# Fitting a minibinder to a bacterial thermonuclease

A phenylalanine sits in the middle of the binding site on this target, a bacterial endonuclease of the thermonuclease family. It shares a helix with a methionine, an alanine and an isoleucine, forming a greasy strip bordered by lysines and amides.

Target sequence: MKISKKQIKLLIALLKDPRKFLIALFLFTFAYILNYDSGSYINAKVSRVVDGDTIEAKFEDEELKIRLFGIDAPESDQAYGKMAAQFLNAIVLNKEVVLNVKDEDKYGRILAIVYLNDKDINQVMVKNGFAWAYEHYSDLYVNEQNYAKENKKGLWVDENPIEPYKWRKQIRLK

Starting binder: EEEDEEEDEEEERRNMLEQYQNMRKVLEDIFGTDGDDGDSEESQQELQESLEQLEETFQALLAQ

Predicted structure:
Amino acid sequence: MKISKKQIKLLIALLKDPRKFLIALFLFTFAYILNYDSGSYINAKVSRVVDGDTIEAKFEDEELKIRLFGIDAPESDQAYGKMAAQFLNAIVLNKEVVLNVKDEDKYGRILAIVYLNDKDINQVMVKNGFAWAYEHYSDLYVNEQNYAKENKKGLWVDENPIEPYKWRKQIRLK
Amino acid sequence: EEEDEEEDEEEERRNMLEQYQNMRKVLEDIFGTDGDDGDSEESQQELQESLEQLEETFQALLAQ
Repeated sequence: MKISKKQIKLLIALLKDPRKFLIALFLFTFAYILNYDSGSYINAKVSRVVDGDTIEAKFEDEELKIRLFGIDAPESDQAYGKMAAQFLNAIVLNKEVVLNVKDEDKYGRILAIVYLNDKDINQVMVKNGFAWAYEHYSDLYVNEQNYAKENKKGLWVDENPIEPYKWRKQIRLK
Repeated sequence: EEEDEEEDEEEERRNMLEQYQNMRKVLEDIFGTDGDDGDSEESQQELQESLEQLEETFQALLAQ
């Protein structure tokens, strides 16, 4: 963030020479590519799996509540809801994960992609039929959802699975 | 035909077993049993711990 007087003079010199400007542009583009997706990454230890798209993890002695970005798992009283929670639990409980933080909601939940051993766990949940791709927020996992549907993975063995949103509405009407 | 419910129950049980086996394969993939990084004792221990957790969870679900 701090730019020295020496750095400013160098930038001005680069702008005066078209060939040096093109080299600088290439170096900035290359540096941008090297730092691509270098958003907020947090190392945390998972302490609890709440359900198939919500975990709790400790970061620097603080408990974070984390929603898996881009997915929507079945509710715990819905078909495959308990299985989704238990699958996620088997993967991440008591493990160090890398959280790629995408947002924070108004309730203080961290919206993140969870990585373990360089695997995108949000993707794993959708690809294996334990969560739906949540398209309103991102289309990151639509292809994985299509794979799970075509291969009848997890919840997709059911011909007419009920979306968690619709399931929540049905319970409220009862 | 009303007797189709017994066939549907067998099919559901078979599908549950397939889901469990698929979950095991995913754990093997995540914890590196592909031969590149999967020969370390630490990777094998992590895999074994996760498989034990999955087995406990599956048995708990069956007990309900």

The 64-residue binder laid its first helix across the target's Met83, Phe87, Ile91, Leu116 and Phe130, and its second along Gln86 and Ala90. Throughout, residues numbered above 64 belong to the target, and the rest to the binder. A script made each mutant from the best design so far, called the parent. All structures and binding effects were computed rather than measured, and they may be mistaken.

1. N15D+Q19W+S50L+L61I changed both helices. Asn15 had grazed the target's Val157, Gln19 had lain against Met83 and hydrogen-bonded to the Gly154 backbone, Ser50 had bonded to the Ala90 backbone, and Leu61 had rested on Gln86. With these changes introduced, predicted affinity fell sharply. No reliable pose emerged. Losing the bonds to the target's backbone may have mattered, but no single change could be blamed.

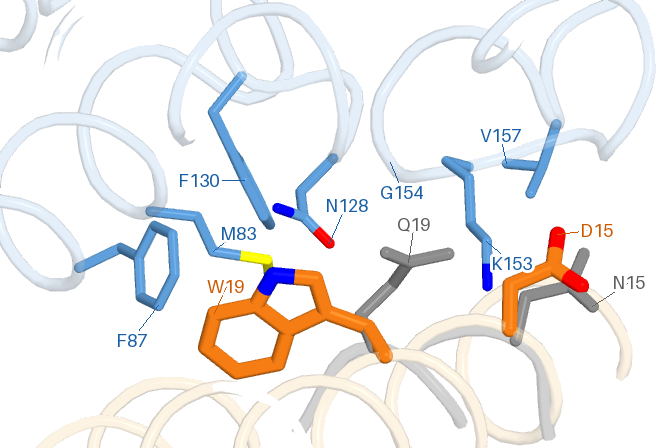
Q19W and N15D, laid onto the parent's pose near the target's Met83, Gly154 and Val157, with old side chains gray, new ones orange and target residues blue. In every panel, a dashed line is a polar contact in that particular model; some don't hold up in repeat predictions, and the text doesn't count them.

2. Q19R+T57S replaced the same glutamine along with Thr57, which had leaned on the target's Gln86. The mutant's predicted affinity sank below the parent's. It could not be placed on the target with confidence. A long, charged arginine may have suited the niche beside Met83 poorly, though the serine could also have contributed.

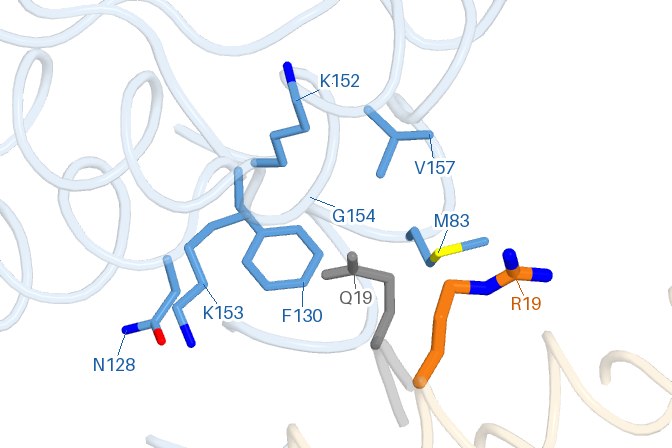
Q19R among the target's Met83, Phe130, Lys153 and Gly154.

3. T57G removed the second-helix side chain that met the target's Gln86. This strengthened the modelled interaction, and the mutant became the parent. Gly57 hardly reached Gln86, but Gln53 gained a hydrogen bond to Asn89 and Leu61 now touched Met83. Glycine usually destabilizes a helix, so the likely compensation was that shedding a branched side chain let its neighbours settle against the target.

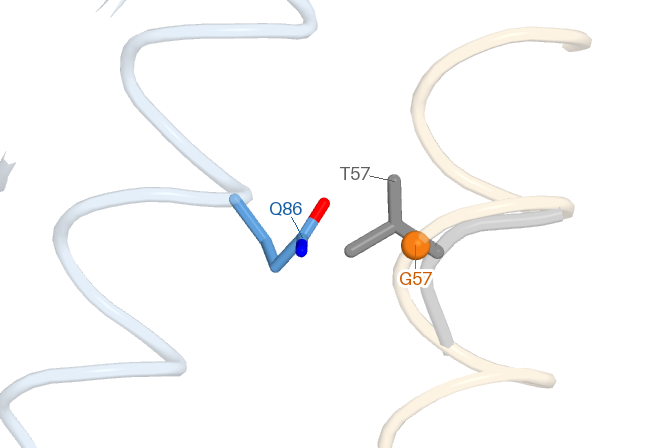
T57G beside the target's Gln86.

4. M16W+S50D altered Met16, which had contacted the target's Met83, and Ser50, the partner of the Ala90 backbone. The computed outcome was strongly negative for binding, with no dependable pose. A charged aspartate cannot donate a hydrogen bond to a backbone carbonyl as serine can, and tryptophan may have crowded Met83. Either could have caused the loss.

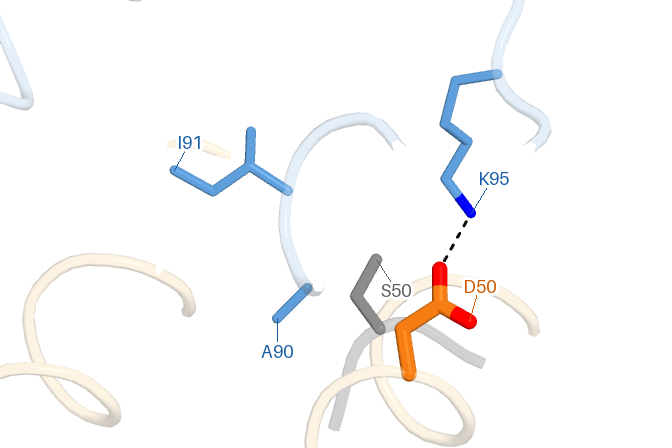
S50D near the target's Ala90, Ile91 and Lys95.

5. Q64D put an acid at the binder's last position, where glutamine had brushed the target's Lys82. It made for an essentially unchanged binder in the prediction and was not kept. Asp64 did form a salt bridge with Lys82, but an ion pair at a chain end probably earned little in competition with water.

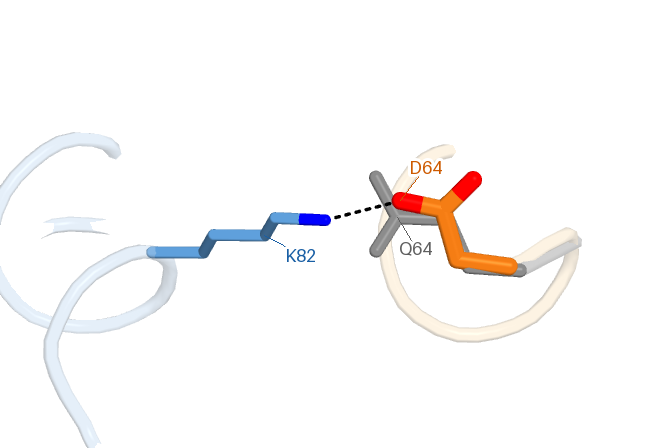
Q64D beside the target's Lys82.

6. N22M+L27F+D29Y enlarged three first-helix residues. Asn22 had skimmed the target's Lys153, Leu27 had nestled against Ala90 and Ile91, and Asp29 had formed a salt bridge with Lys119. With these in place, expected affinity dropped steeply. No convincing complex was found. One possibility was that a rigid phenylalanine ring did not fit the space leucine had occupied.

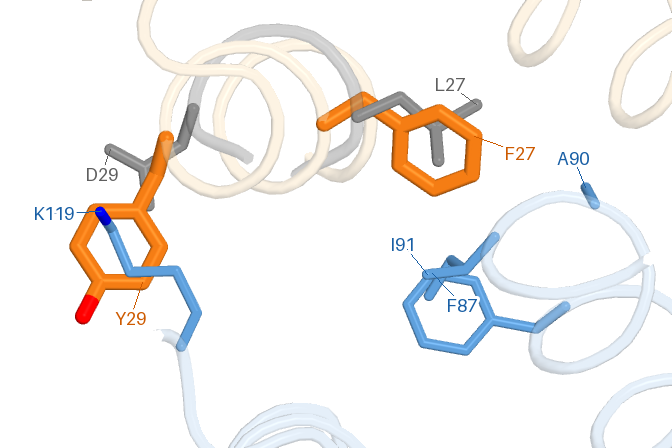
L27F and D29Y with the target's Phe87, Ala90, Ile91 and Lys119.

7. I30Y+L61N exchanged two aliphatic residues: Ile30, against the target's Ile91 and Leu116, and Leu61, against Lys82, Met83 and Gln86. Predicted affinity ended far below the parent's. Tyr30 reached further, to Ile121 and Val124, but the backbone bond to Asn117 and the Asp29 salt bridge disappeared, while Asn61 made only a hydrogen bond to Gln86. Crowding at position 30 or lost packing at 61 may have outweighed the added contacts.

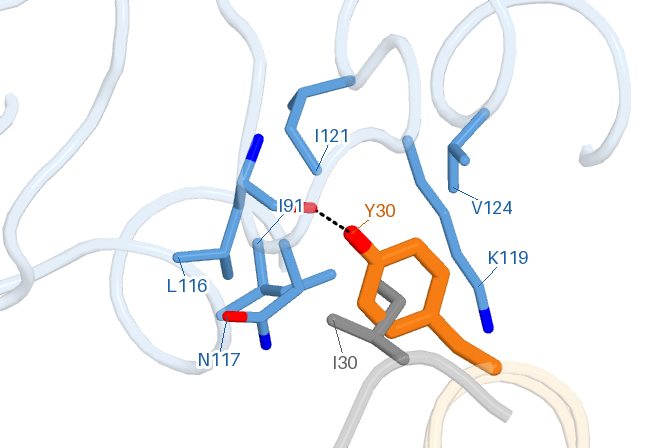
I30Y among the target's Ile91, Leu116, Asn117, Lys119, Ile121 and Val124.

8. D29L swapped the aspartate paired with the target's Lys119 for leucine. It left the modelled interaction about as strong as before, and the parent stayed. Leu29 only grazed the lysine, which suggested that this salt bridge had been worth little.

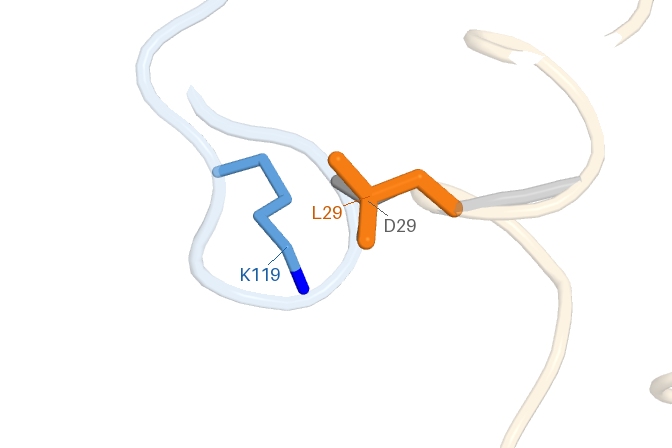
D29L beside the target's Lys119.

9. N22W placed a large ring where Asn22 had made glancing contact with the target's Lys153. Against the parent, the computed result was negative for binding. Trp22 lay against Lys153 and hydrogen-bonded to Asn128, so the contacts did not explain the decline.

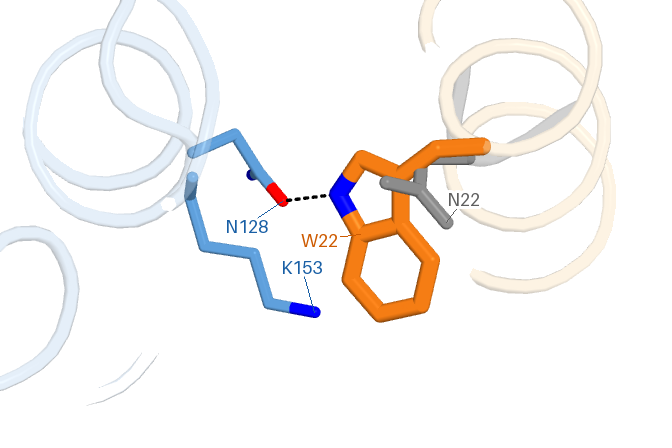
N22W with the target's Asn128 and Lys153.

10. N22S+D29Y+F31I+L54M revisited Asn22 and Asp29, near the target's Lys153 and Lys119, and also changed Phe31, which had covered Lys95 and Leu116, and Leu54, which had sat on Ala90. The set made for a much worse predicted binder, without a trustworthy pose. Since the Asp29 salt bridge had seemed dispensable, the new tyrosine's bulk or altered packing at 31 and 54 were likelier causes.

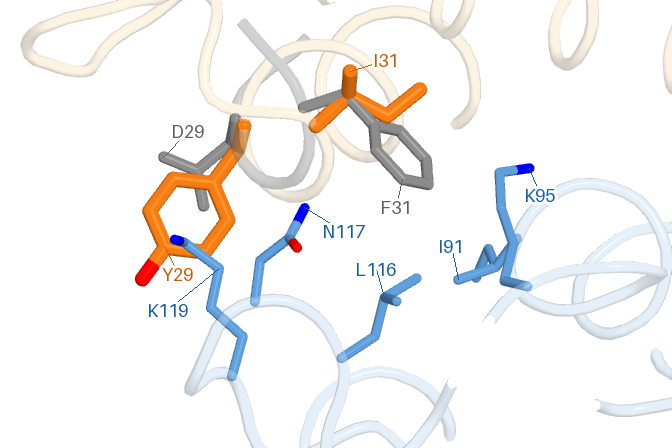
F31I and D29Y near the target's Lys95, Leu116 and Lys119.

11. Q53L+A60E changed the second helix, where Gln53 had bonded to the target's Asn89 and touched Ala90, and Ala60 had lacked a steady partner. With the pair introduced, predicted affinity rose, and this became the parent. Leu53 gave up the Asn89 bond but packed against Ala90 and Leu93, while Glu60 hydrogen-bonded to Gln86. Wider hydrophobic coverage, the new bond or both could have helped.

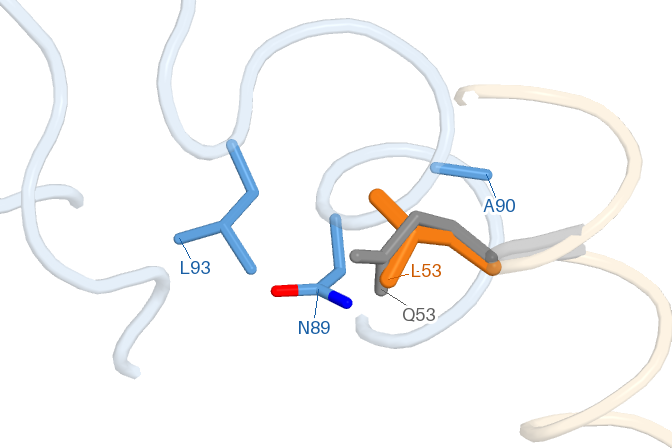
Q53L with the target's Asn89, Ala90 and Leu93.

12. G32L+E46Q+F58H involved Gly32, a loop residue with no lasting target contact, Glu46, which had lain on Lys95, and Phe58, which had just reached Gln86. The mutant's computed affinity climbed above the parent's, and all three changes were carried forward. Gln46 stayed on Lys95, while Leu32 and His58 held no steady contact. Elsewhere, Tyr20 met Met83 and Thr33 bonded to Lys119, so the benefit may have come indirectly, through a shift in the binder's shape.

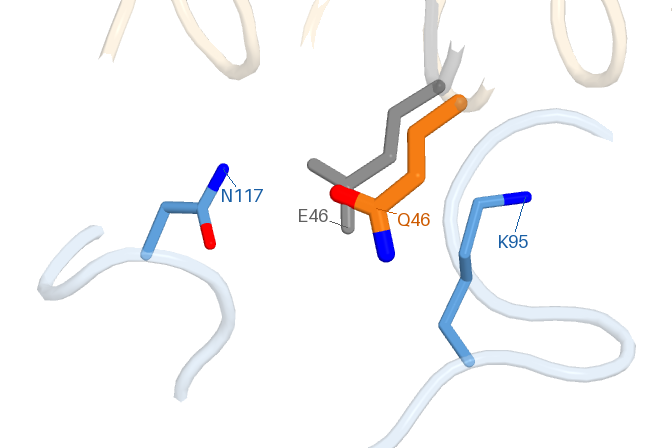
E46Q near the target's Lys95 and Asn117.

13. E1P+E6T+E10Q+M23Q replaced three glutamates outside the interface, plus Met23, which had spanned the target's Met83, Phe87 and Phe130. The combination strengthened the predicted interaction and became the parent. Gln23 kept both aromatic contacts, but neither it nor Tyr20 now packed against Met83. The contacts offered no clear reason for the gain, which could not be assigned to the new Gln23 alone.

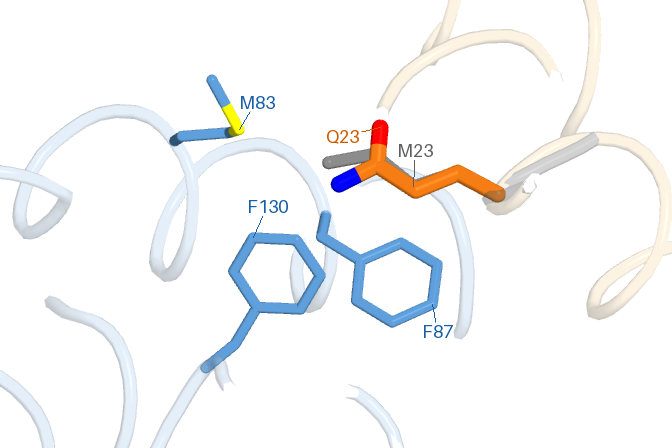
M23Q with the target's Met83, Phe87 and Phe130.

14. T33V+H58R+L61A+Q64L changed Thr33, bonded to the target's Lys119, and Leu61, seated on Lys82, Met83 and Gln86, along with His58 and Gln64, which had brushed Gln86 and Lys82 respectively. The computed effect on binding was heavily negative. Val33 and Arg58 had no stable partners, Ala61 and Leu64 scarcely reached the target, Asn15 lost a bond to Tyr80, and Gln19 slipped off Met83. Shortening Leu61 and removing the Thr33 hydroxyl were both plausible causes.

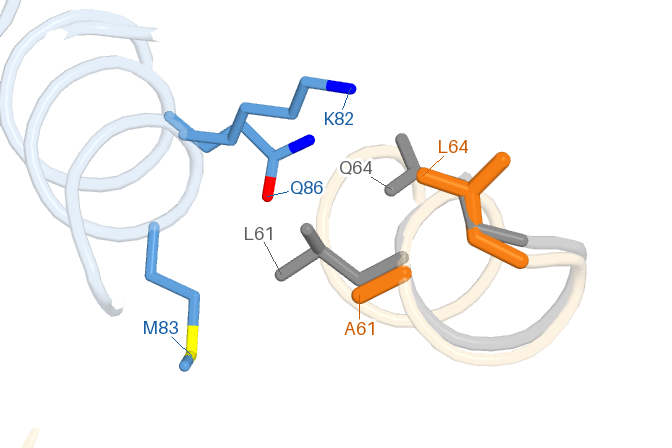
L61A and Q64L beside the target's Lys82, Met83 and Gln86.

15. Q23Y+L61I put a ring where Gln23 had met the target's Phe87 and Phe130, and moved the branch point of the leucine on Lys82, Met83 and Gln86. In the model, this made for a far weaker binder. Tyr23 retained both phenylalanines and Glu49 gained a salt bridge to Lys95, but Ile61 lost Lys82, Asn15 lost Tyr80, and Gln19 lost Met83 and Gly154. The tyrosine may have levered the first helix away, though isoleucine could have shared the blame.

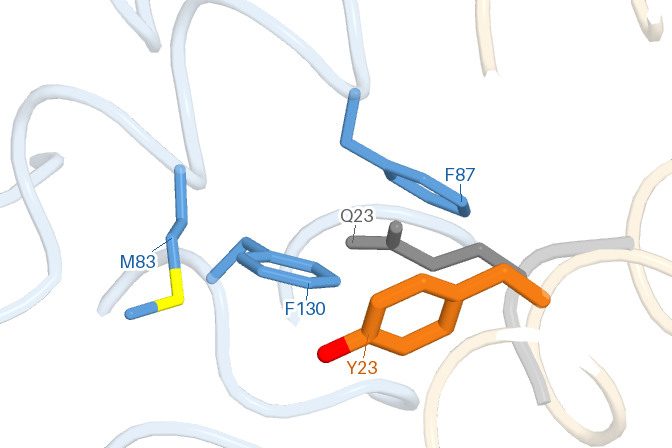
Q23Y with the target's Met83, Phe87 and Phe130.

16. E2L+D37E altered two loop residues that had no regular contact with the target. With both introduced, predicted affinity held roughly steady, and the parent was retained. Neither new side chain engaged the target, which probably explained the indifference.

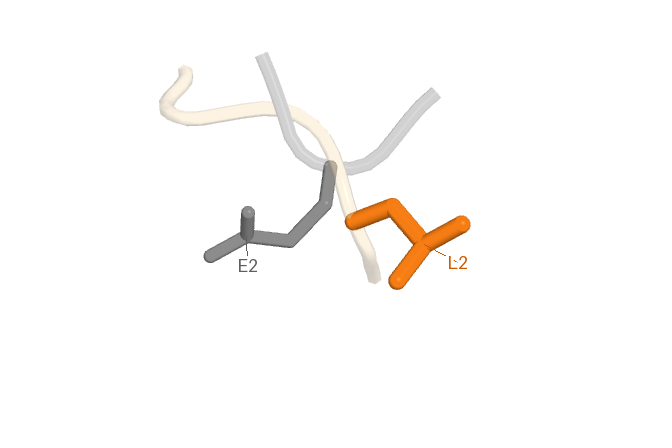
E2L, with no target residue near enough to be drawn.

17. N22M+D29E+L51M changed Asn22 and Asp29, in light contact with the target's Lys153 and Lys119 respectively, and Leu51, which had no steady partner. Expected affinity stayed about level with the parent's, so the mutant was set aside. Glu29 still only brushed Lys119 and Met51 remained unengaged. Met22 lay against Asn128 and Phe130, but once again extra contact from this position brought no evident reward.

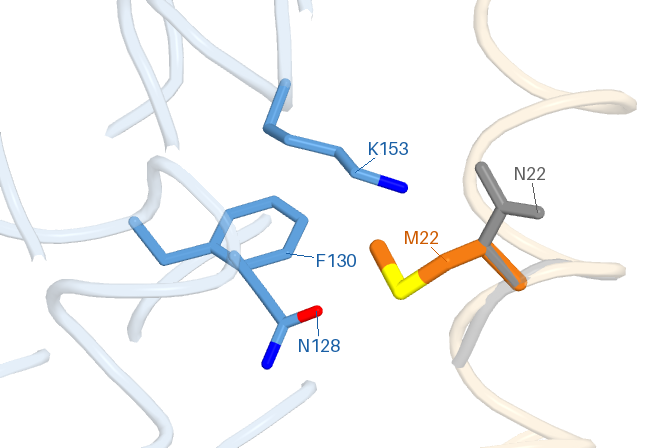
N22M near the target's Asn128, Phe130 and Lys153.

18. N15H+Q19M+Q23M+G57S replaced Asn15 and Gln19, bonded to the target's Tyr80 and Gly154 backbone respectively, Gln23, on Phe87 and Phe130, and Gly57, just within reach of Gln86. The computed outcome was negative for binding. His15 took over the Gly154 bond, Met19 spread across Tyr80, Met83, Phe130 and Gly154, Met23 kept both rings, and Asn22 bonded to Asn128. However, the Tyr80 bond vanished, and Ser57 pressed on Gln86 while Leu61 left Met83. A side chain at 57 may have undone the fit that glycine allowed.

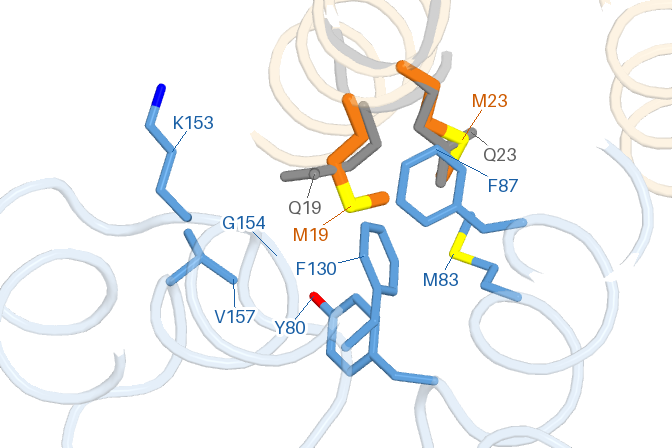
Q19M and Q23M among the target's Tyr80, Met83, Phe87, Phe130 and Gly154.

The best design was mutant 13, which carried E1P+E6T+E10Q+M23Q+G32L+E46Q+Q53L+T57G+F58H+A60E relative to the start. It was predicted to bind far better than the starting binder, with a confidently modelled interface.

Final binder: PEEDETEDEQEERRNMLEQYQNQRKVLEDIFLTDGDDGDSEESQQQLQESLELLEEGHQELLAQ

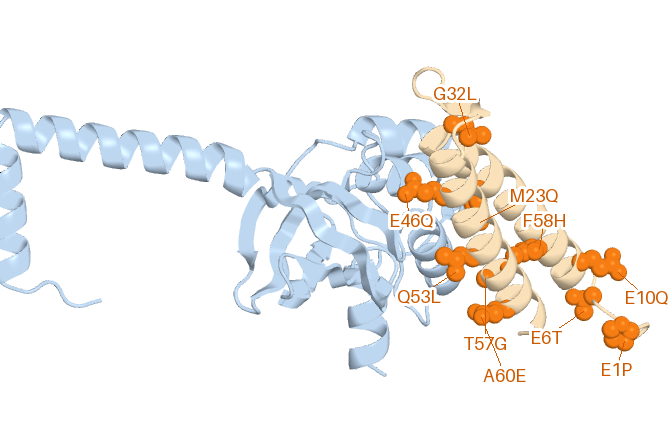
The final complex, with the target pale blue, the binder pale orange and side chains that differ from the start shown as orange spheres.

The predictions favored a binder that covered the target's greasy strip with moderately sized hydrophobic side chains: Val26 on Phe87, Leu27 and Ile30 on Ile91, Leu53 and Leu54 around Ala90, and Leu61 across Lys82, Met83 and Gln86, with the ring of Phe31 on Leu116. Glutamine or methionine at 23 could lie over Phe87 and Phe130. Glycine at 57, facing Gln86, was the only gain traced to a single change.

Around that core, the favored design used hydrogen bonds from Gln19 and Ser50 to the target's backbone, Asn15 to Tyr80, Thr33 to Lys119 and Glu60 to Gln86. Every mutant that replaced Gln19, Ser50 or Leu61 lost predicted affinity, although always alongside other changes. Salt bridges to the bordering Lys82 and Lys119 counted for little. The predictions argued against tryptophan at 22 and, less directly, against new aromatic rings at 16, 19, 23, 27, 29 and 30, even where a larger side chain touched more of the target.